# Substitutions in an antibody Fv against a YokE-like PH domain

The target was a YokE-like PH domain-containing protein from Bacillales.

Target sequence: MRNEQDALSLVRASLKEDEEVRQSLFGTVHLPFMSARRKRKGLLVATNQRLAFYTQQFGTETFEPYDYKEIDAVETRHHYAHGQQVVVQQDGQEQILSAIESANIFDCVNFIQQKI

Starting heavy and light chains, each numbered sequentially: VH: EVQLQESGPSLVKPSQTLSLTCSVTGDTDDDFSYSWIRKFPGNKLEYMGYISAKGRTFYHPSLKSRISITRDTSKNQHYLQLSSVTTEDTATYYCANFVLEYWGEGTLVTVSA VL: DIVLTQSPATLSVTPGDSVSLSCRASQSVDIKLHWYQQKSHESPRLLIKYASYSASGIPSRFSGSGSGTDFTLSINSVETEDFGMYFCQQSNALPYTFGGGTKLEIK

This is the structural model for those sequences.
Amino acid sequence: MRNEQDALSLVRASLKEDEEVRQSLFGTVHLPFMSARRKRKGLLVATNQRLAFYTQQFGTETFEPYDYKEIDAVETRHHYAHGQQVVVQQDGQEQILSAIESANIFDCVNFIQQKI
Amino acid sequence: EVQLQESGPSLVKPSQTLSLTCSVTGDTDDDFSYSWIRKFPGNKLEYMGYISAKGRTFYHPSLKSRISITRDTSKNQHYLQLSSVTTEDTATYYCANFVLEYWGEGTLVTVSA
Amino acid sequence: DIVLTQSPATLSVTPGDSVSLSCRASQSVDIKLHWYQQKSHESPRLLIKYASYSASGIPSRFSGSGSGTDFTLSINSVETEDFGMYFCQQSNALPYTFGGGTKLEIK
């Protein structure tokens, strides 16, 4: 996927029928469960029901949903080399979106904070 | 767009319980977290606490023994109760969303004998 | 609790003047500092979120800057509708706290 609009079209197939996207951020998704930490362009989507990290690249697709009740915190973190990151604290783990291309970072974080 | 409106008595006697309702209107399916804030005479604002979408609460430590925030999601309402009030609780009370972006109109509550 | 100290307490200006309002935090709040306007008999209105980001529908004459402990709200060319109270608020730690306010009044 090349941009946020393409990614939003592709992620629809992984969402529930009555699930609606409320906020989304396009950037670099950190995938901590591969043989090494991997970084892929993708989405953080906040829906009316849950949060999800989504990537799709040349036949490899990941969709990692997290019910809002499973999320302990969401925050922004400023990295002097990489700019603003969104960090989601879940089950003792950090889920990270970095190199964010979307302008609505704080709107998205505020929305998620209202749901958890 | 979400709209909030406070309601309840404007006069409460000392030692009684102040009870306020926040009614949330607007065309949304989302279940949000909500805050209560009060403004004292002299323009001092105090964050009182919140109730999360899931019903978890936070209370300002100075109020923790006297405050209760509850909600009824089927009615899109949440409630503030403050027990054992004194004249020092005289303030304008606001409800707001969790991030304090949308505020109700506020309701003045006077605590007087 | 994080204490927010606003200065000056009162600013008397003529419409068309440009002004700066200060908010200082007792400890770092990163960029989690927000600015509100409150006119008489109205609810607080969010102007600036996260130190420098305008809320929806806010005129461009309002801008914010700062990080850590020192923050500034700037109003370029004050208009007659801008008179009222201005508050800063931090969301870095619970309980959230507000500054004591700056009153912007006509000279």

All structures and effects on binding described here were computed predictions, and none was measured.

## 1. Heavy Ser52→Ile and light Lys49→Phe

With heavy Ser52→Ile and light Lys49→Phe, predicted binding was far weaker, and the starting Fv remained the working design. Ser52, in CDR-H2, had only grazed target Ile116, whereas the framework residue Lys49 had formed a salt bridge with target Asp107. The variant could not be placed reliably. Phenylalanine cannot pair with a carboxylate, which suggested a cause, although the isoleucine may have contributed.

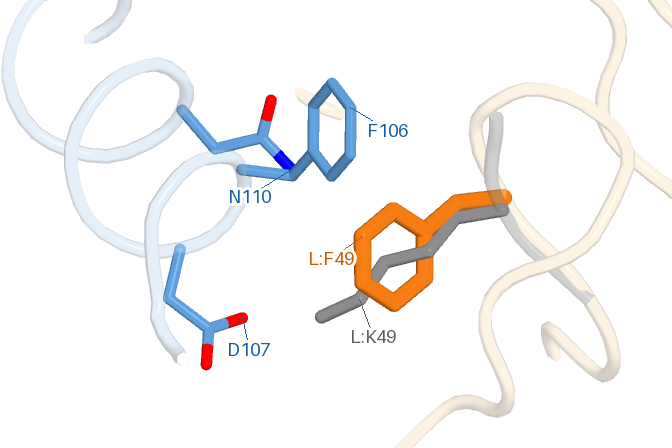
Light Lys49→Phe laid onto the earlier pose, with the old side chain gray, the new one orange, and target Phe106, Asp107 and Asn110 blue. Only one of the repeated predictions is pictured each time, with dashes for its possible hydrogen bonds; the text goes by what most predictions agree on, which may be fewer bonds.

## 2. Heavy Phe98→Leu

Heavy Phe98→Leu strengthened the modelled interaction and entered the working design. Both side chains lay against Gln113 and Gln114 in the target's C-terminal helix, so the contacts did not explain the gain. A smaller, more flexible hydrophobe in CDR-H3 perhaps fitted the glutamines more easily than a ring.

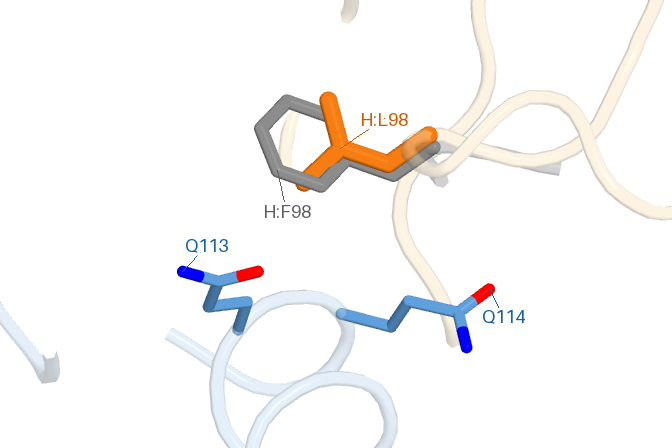
Heavy Phe98→Leu beside target Gln113 and Gln114.

## 3. Heavy Arg56→Lys and light Ala93→Ser

Heavy Arg56→Lys and light Ala93→Ser left predicted binding about the same and were not kept. Arg56, in CDR-H2, had donated a hydrogen bond to the backbone of target Ile116, while lysine made no lasting contact. That bond therefore seemed dispensable. Neither residue at light 93, in CDR-L3, engaged the target consistently.

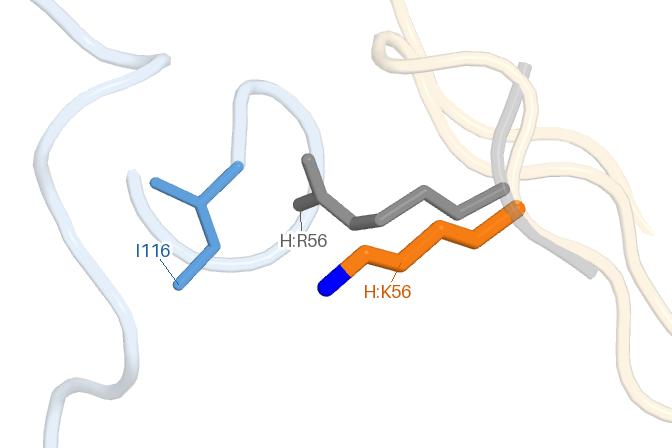
Heavy Arg56→Lys near target Ile116.

## 4. Heavy Lys54→Trp and Val99→Thr

Pairing heavy Lys54→Trp with heavy Val99→Thr was expected to hurt badly, and both were dropped. Lys54, in CDR-H2, had rested against target Lys69, and Val99, in CDR-H3, against target Asn110 and Gln114. No dependable complex emerged for the variant. A rigid indole may have crowded the first site, or a hydroxyl may have spoiled the nonpolar fit at the second.

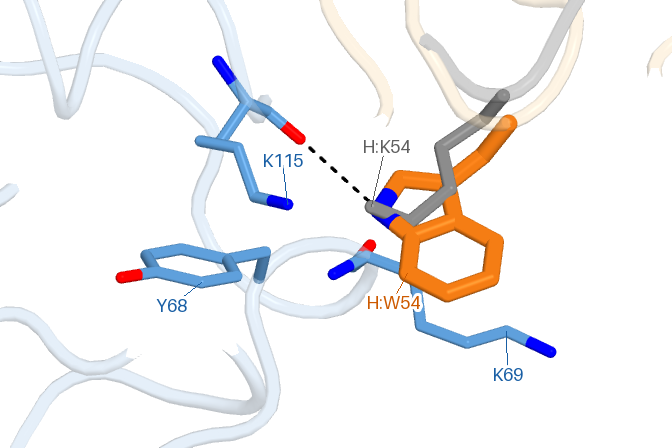
Heavy Lys54→Trp with target Tyr68, Lys69 and Lys115.

## 5. Heavy Asp30→Asn and Arg56→Ser

Heavy Asp30→Asn with heavy Arg56→Ser made little difference to the modelled interaction, so the working design stood. Asp30, in CDR-H1, had formed salt bridges with target Arg22 and Lys115 and leaned on target Phe111, and Arg56 had bonded to the backbone of target Ile116. Neither replacement stayed in contact. The contacts left this tolerance unexplained, though exposed ion pairs often contribute little because water competes for them.

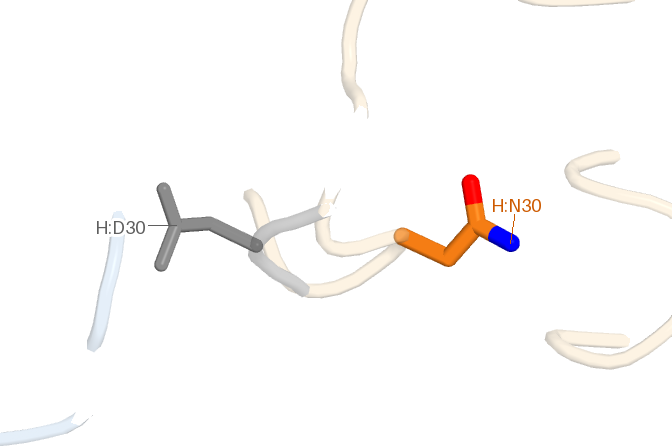
Heavy Asp30→Asn, with the old binder laid onto the new pose and no target residue close enough to draw.

## 6. Heavy Phe32→Tyr and light Tyr50→Asp

After heavy Phe32→Tyr and light Tyr50→Asp, the modelled interaction was much weaker, and the pair was discarded. Phe32, in CDR-H1, had nestled against target Phe111, Gln114 and Lys115. Tyr50, in CDR-L2, had covered target Phe106 and hydrogen-bonded to target Asn110. The variant's position was too uncertain to read new contacts. Putting a carboxylate beside an aromatic ring looked the harsher change, but the added hydroxyl at heavy 32 could not be cleared.

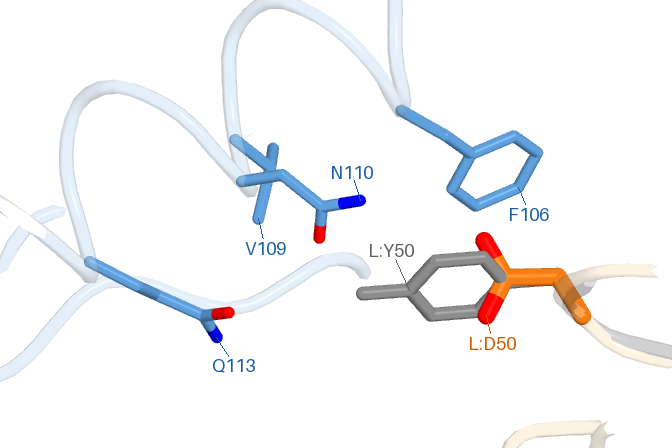
Light Tyr50→Asp laid onto the earlier pose, with target Phe106, Val109, Asn110 and Gln113.

## 7. Heavy Lys54→Arg and Val99→Ala

Predicted binding was weaker with heavy Lys54→Arg and heavy Val99→Ala, and neither was retained. Arginine kept the lysine's contact with target Lys69, bonded to that residue's backbone and reached target Ile116. Alanine still touched target Asn110 but lost the valine's contact with Gln114. Since heavy 54 had gained contacts, trimming the valine seemed the likelier cause, though it was not tested alone.

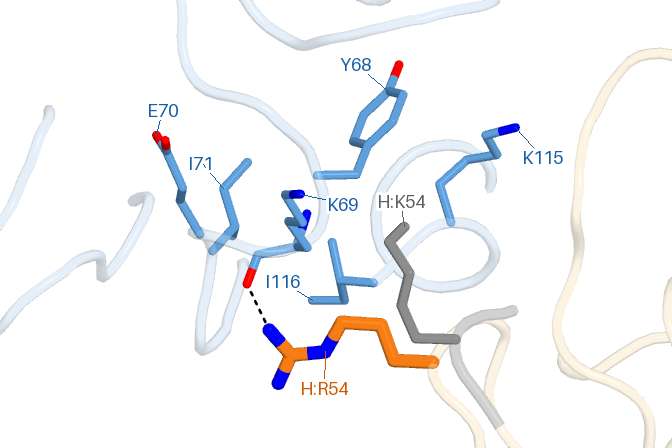
Heavy Lys54→Arg among target Tyr68, Lys69, Glu70, Ile71, Lys115 and Ile116.

## 8. Heavy Asp29→Tyr and light Tyr50→Leu

Heavy Asp29→Tyr and light Tyr50→Leu greatly weakened predicted binding and were set aside. In the working design, Asp29 of CDR-H1 made a salt bridge with target Arg22, and Tyr50 engaged target Phe106 and Asn110. The variant found no convincing placement. It had given up both a charge pair and a flat aromatic face, and either loss could have mattered.

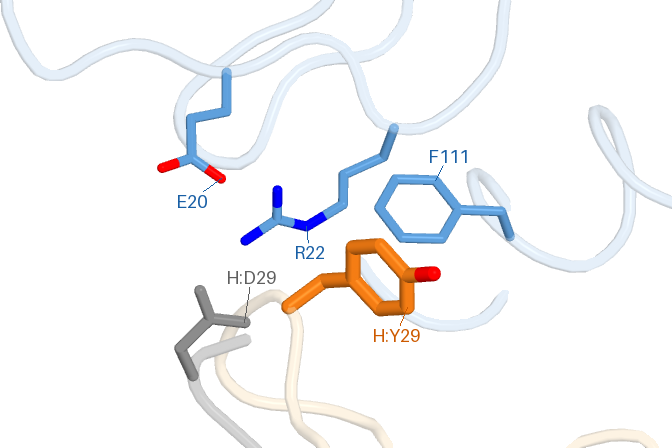
Heavy Asp29→Tyr laid onto the earlier pose, with target Glu20, Arg22 and Phe111.

## 9. Heavy Phe32→Pro

On its own, heavy Phe32→Pro was expected to hurt, so phenylalanine stayed. Proline still met target Gln114 and Lys115 but no longer reached Phe111. Heavy Asp29 gained a backbone hydrogen bond with target Lys115, as did heavy Ser33 and Leu98 with target Gln114. Meanwhile heavy Asn97 lost its bond to Gln114, and Leu98 left target Gln113. Proline restricts the backbone and has no amide hydrogen, so it may have forced a less favorable loop shape.

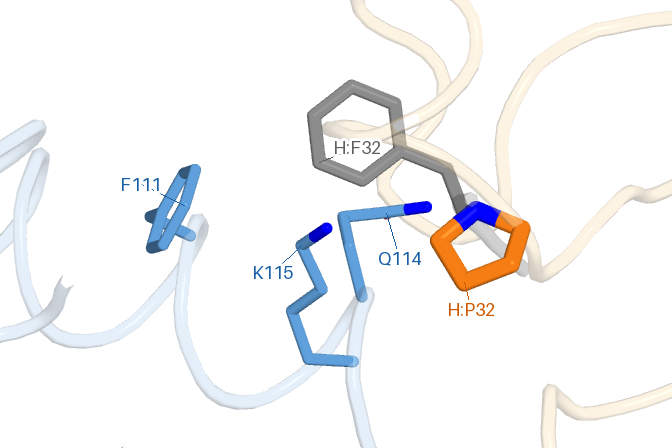
Heavy Phe32→Pro against target Phe111, Gln114 and Lys115.

## 10. Heavy Ser33→Ala and light Tyr50→Arg

The modelled interaction got weaker with heavy Ser33→Ala and light Tyr50→Arg, leaving the working design as it was. In CDR-H1, alanine preserved the packing and main-chain pairing with target Gln114 but lacked the serine's side-chain hydrogen bond. Arginine still lay against target Phe106, bonding to target Thr76 instead of Asn110. A flexible, charged chain probably covered Phe106 less well than tyrosine, although the two effects were not separated.

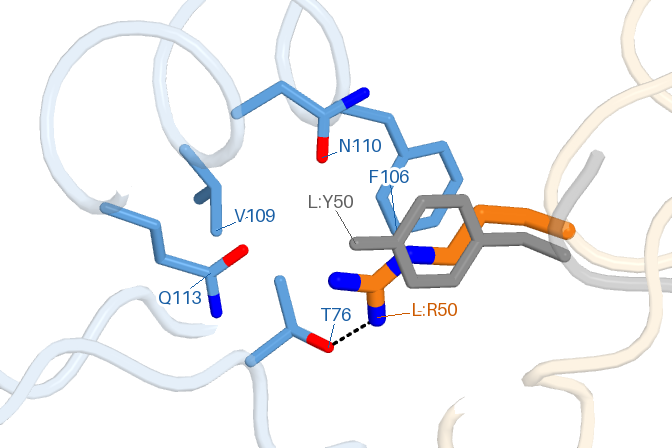
Light Tyr50→Arg with target Thr76, Phe106, Val109, Asn110 and Gln113.

## 11. Heavy Asp31→Asn and Ser33→Gly

Heavy Asp31→Asn and heavy Ser33→Gly were expected neither to help nor to hurt, and were not adopted. Both residues at heavy 31 only skimmed target Gln114 and Lys115. Glycine held the main-chain bond to Gln114 without the serine's other contacts, and heavy Leu98 slipped off target Gln113. The serine hydroxyl thus appeared expendable, which pointed toward light Tyr50→Arg as the problem in step 10.

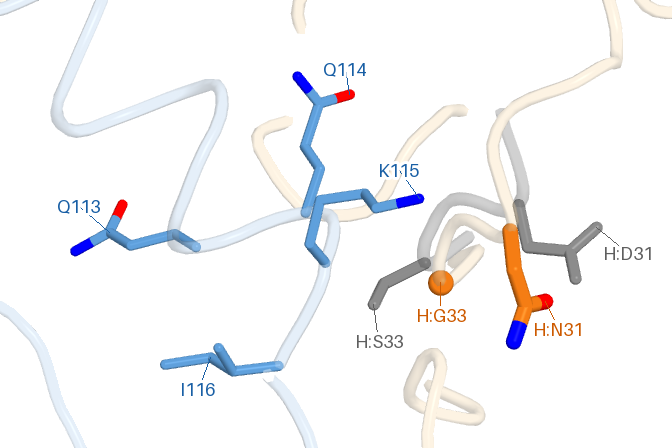
Heavy Ser33→Gly and Asp31→Asn near target Gln113, Gln114, Lys115 and Ile116.

## 12. Heavy Asp31→Val and Phe32→Gln

With heavy Asp31→Val and heavy Phe32→Gln, predicted binding was stronger, and both joined the working design. Valine was as peripheral as the aspartate, just brushing target Gln114. Glutamine gave up the ring's packing against target Phe111, Gln114 and Lys115, and took over from heavy Ser33 the main-chain bond to Gln114.

Heavy Asp29 also gained a backbone hydrogen bond with target Lys115, heavy Ala53 met target Ile116, and heavy Val99 reached target Gln113. CDR-H1 seemed to have reseated itself on the end of the helix, though neither substitution could be credited alone.

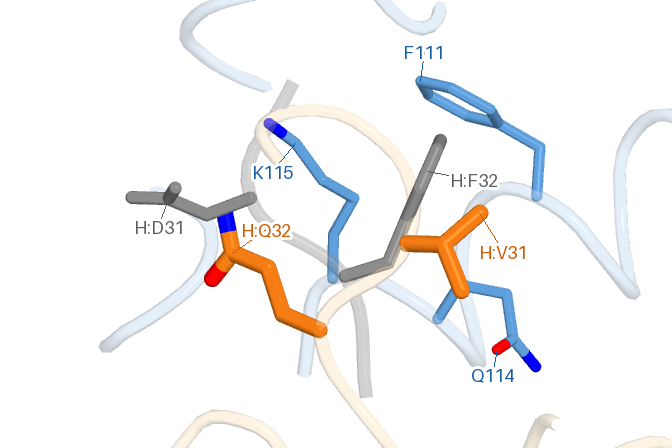
Heavy Phe32→Gln and Asp31→Val with target Phe111, Gln114 and Lys115.

## 13. Heavy Asp30→Glu

Heavy Asp30→Glu made the modelled interaction far weaker and was rejected. Glutamate kept the salt bridge to target Arg22 and the contact with Phe111, but lost the close packing against Arg22, while heavy Val99 drew away from target Gln113. These shifts hardly accounted for so large an effect. Since the similarly sized asparagine had been tolerated in an earlier background, length may have mattered more here than charge.

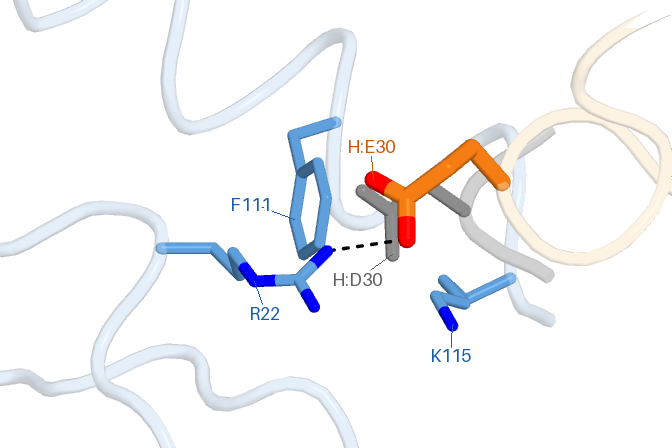
Heavy Asp30→Glu beside target Arg22, Phe111 and Lys115.

## 14. Heavy Ser33→Ala and Ser52→Arg

Combining heavy Ser33→Ala with heavy Ser52→Arg was expected to help, and the pair was carried forward. Ser33 had bonded to the backbone of target Gln113 and Gln114, whereas alanine touched that region only lightly. Arginine went beyond Ser52's glancing contact, lying along target Ile116 and hydrogen-bonding to Gln113. Neighboring heavy Ala53 gained a main-chain bond with Ile116.

Arginine's long aliphatic stem and polar tip plausibly suited this mixed surface. Alanine may have made room for it, so the gain belonged to the pair.

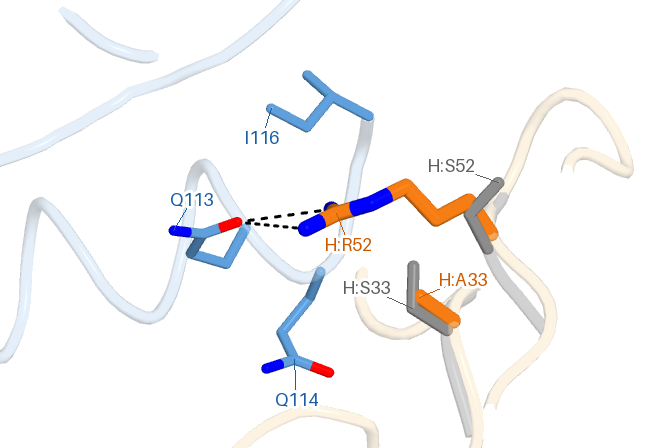
Heavy Ser33→Ala and Ser52→Arg with target Gln113, Gln114 and Ile116.

## 15. Heavy Gln32→Glu and light Ile31→Val

Predicted binding held roughly steady under heavy Gln32→Glu and light Ile31→Val, and neither was taken up. Glutamate retained the main-chain bond to target Gln114 and added packing and a salt bridge with target Lys115. In CDR-L1, valine touched target Phe106 as isoleucine had. The new ion pair may have been worth little, or the shorter valine may have offset it.

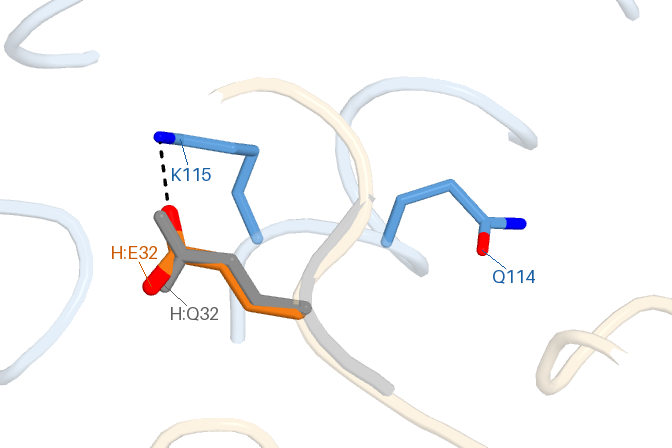
Heavy Gln32→Glu next to target Gln114 and Lys115.

## 16. Light Tyr50→Phe and Tyr53→Phe

Light Tyr50→Phe and light Tyr53→Phe left the modelled interaction essentially unchanged, and the tyrosines stayed. Both CDR-L2 rings remained against target Phe106, while the hydrogen bond from light 50 to target Asn110 disappeared. The hydroxyls apparently added little, suggesting that the ring was what the earlier replacements of Tyr50 had lacked.

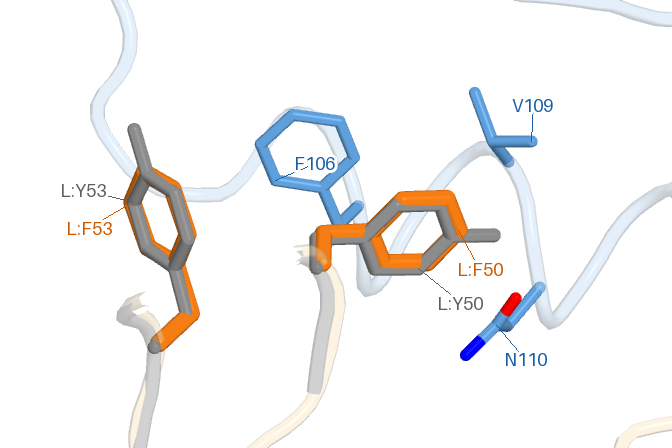
Light Tyr50→Phe and Tyr53→Phe with target Phe106, Val109 and Asn110.

## 17. Light Asp30→Glu and Tyr50→Ile

Together, light Asp30→Glu and light Tyr50→Ile weakened predicted binding and were not kept. In CDR-L1, glutamate lost the aspartate's marginal contact with target His78. Isoleucine still touched target Phe106 but could not bond to Asn110. Packing was also lost between light Tyr53 and target Phe106, heavy Asn97 and target Gln114, and heavy Val99 and target Gln113. A branched side chain at light 50 probably seated the helix less well than a ring, though the glutamate's share was unknown.

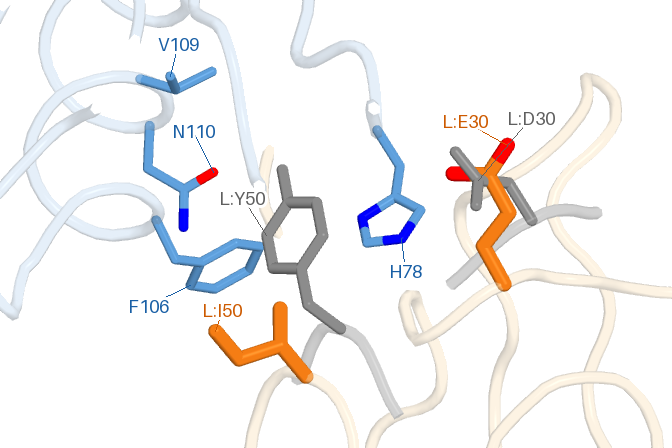
Light Tyr50→Ile and Asp30→Glu with target His78, Phe106, Val109 and Asn110.

## 18. Heavy Val31→Thr and light Tyr53→Thr

Heavy Val31→Thr with light Tyr53→Thr had no clear effect on predicted binding, and the working design was retained. Heavy 31 remained at the fringe of target Gln114, and threonine at light 53 scarcely reached target Phe106, where tyrosine had rested. Heavy Ala33 and Leu98 gained backbone hydrogen bonds with Gln114. Either these compensated, or the ring at light 53 mattered less than the one at light 50.

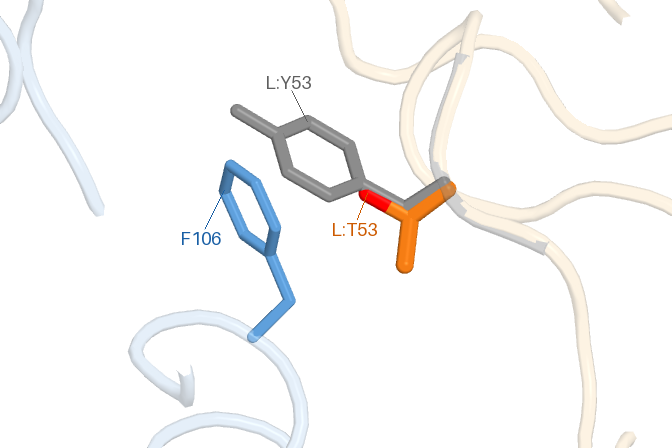
Light Tyr53→Thr near target Phe106.

## The resulting design

The best design came from step 14 and carried heavy Asp31→Val, Phe32→Gln, Ser33→Ala, Ser52→Arg and Phe98→Leu, with the light chain unchanged. Its predicted binding was far stronger than that of the starting Fv, and its interface was modelled with confidence.

Final sequences: VH: EVQLQESGPSLVKPSQTLSLTCSVTGDTDDVQAYSWIRKFPGNKLEYMGYIRAKGRTFYHPSLKSRISITRDTSKNQHYLQLSSVTTEDTATYYCANLVLEYWGEGTLVTVSA VL: DIVLTQSPATLSVTPGDSVSLSCRASQSVDIKLHWYQQKSHESPRLLIKYASYSASGIPSRFSGSGSGTDFTLSINSVETEDFGMYFCQQSNALPYTFGGGTKLEIK

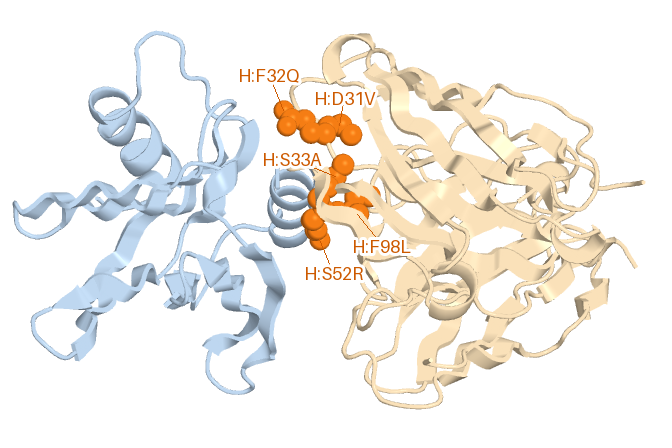
The whole final complex, with the target pale blue, the binder pale orange and the side chains that differ from the start as orange spheres.

## What the predictions favored

The predictions favored a binder that gripped the target's C-terminal helix with both chains. The heavy chain held its end through backbone hydrogen bonds, from positions 29, 32 and 53 to target Lys115, Gln114 and Ile116 respectively. Glutamine or glutamate served at heavy 32, and a long, polar-tipped arginine at heavy 52, paired with alanine at 33, bridged target Gln113 and Ile116. Medium-sized aliphatic residues, heavy Leu98 and Val99, suited the face formed by target Asn110, Gln113 and Gln114.

On the light chain, the predictions favored tyrosine or phenylalanine at 50 against target Phe106, with an aliphatic residue at 31 alongside. Light Lys49 opposite target Asp107 and heavy Lys54 against target Lys69 seemed worth keeping, though neither was varied alone. Heavy 31 and 56 and light 53 appeared permissive.

The clearest things to avoid were proline at heavy 32 and glutamate at heavy 30, where the shorter aspartate fitted against target Arg22 and Phe111. Every variant with a nonaromatic residue at light 50, or without valine at heavy 99, also had weaker predicted binding, although each carried a second substitution.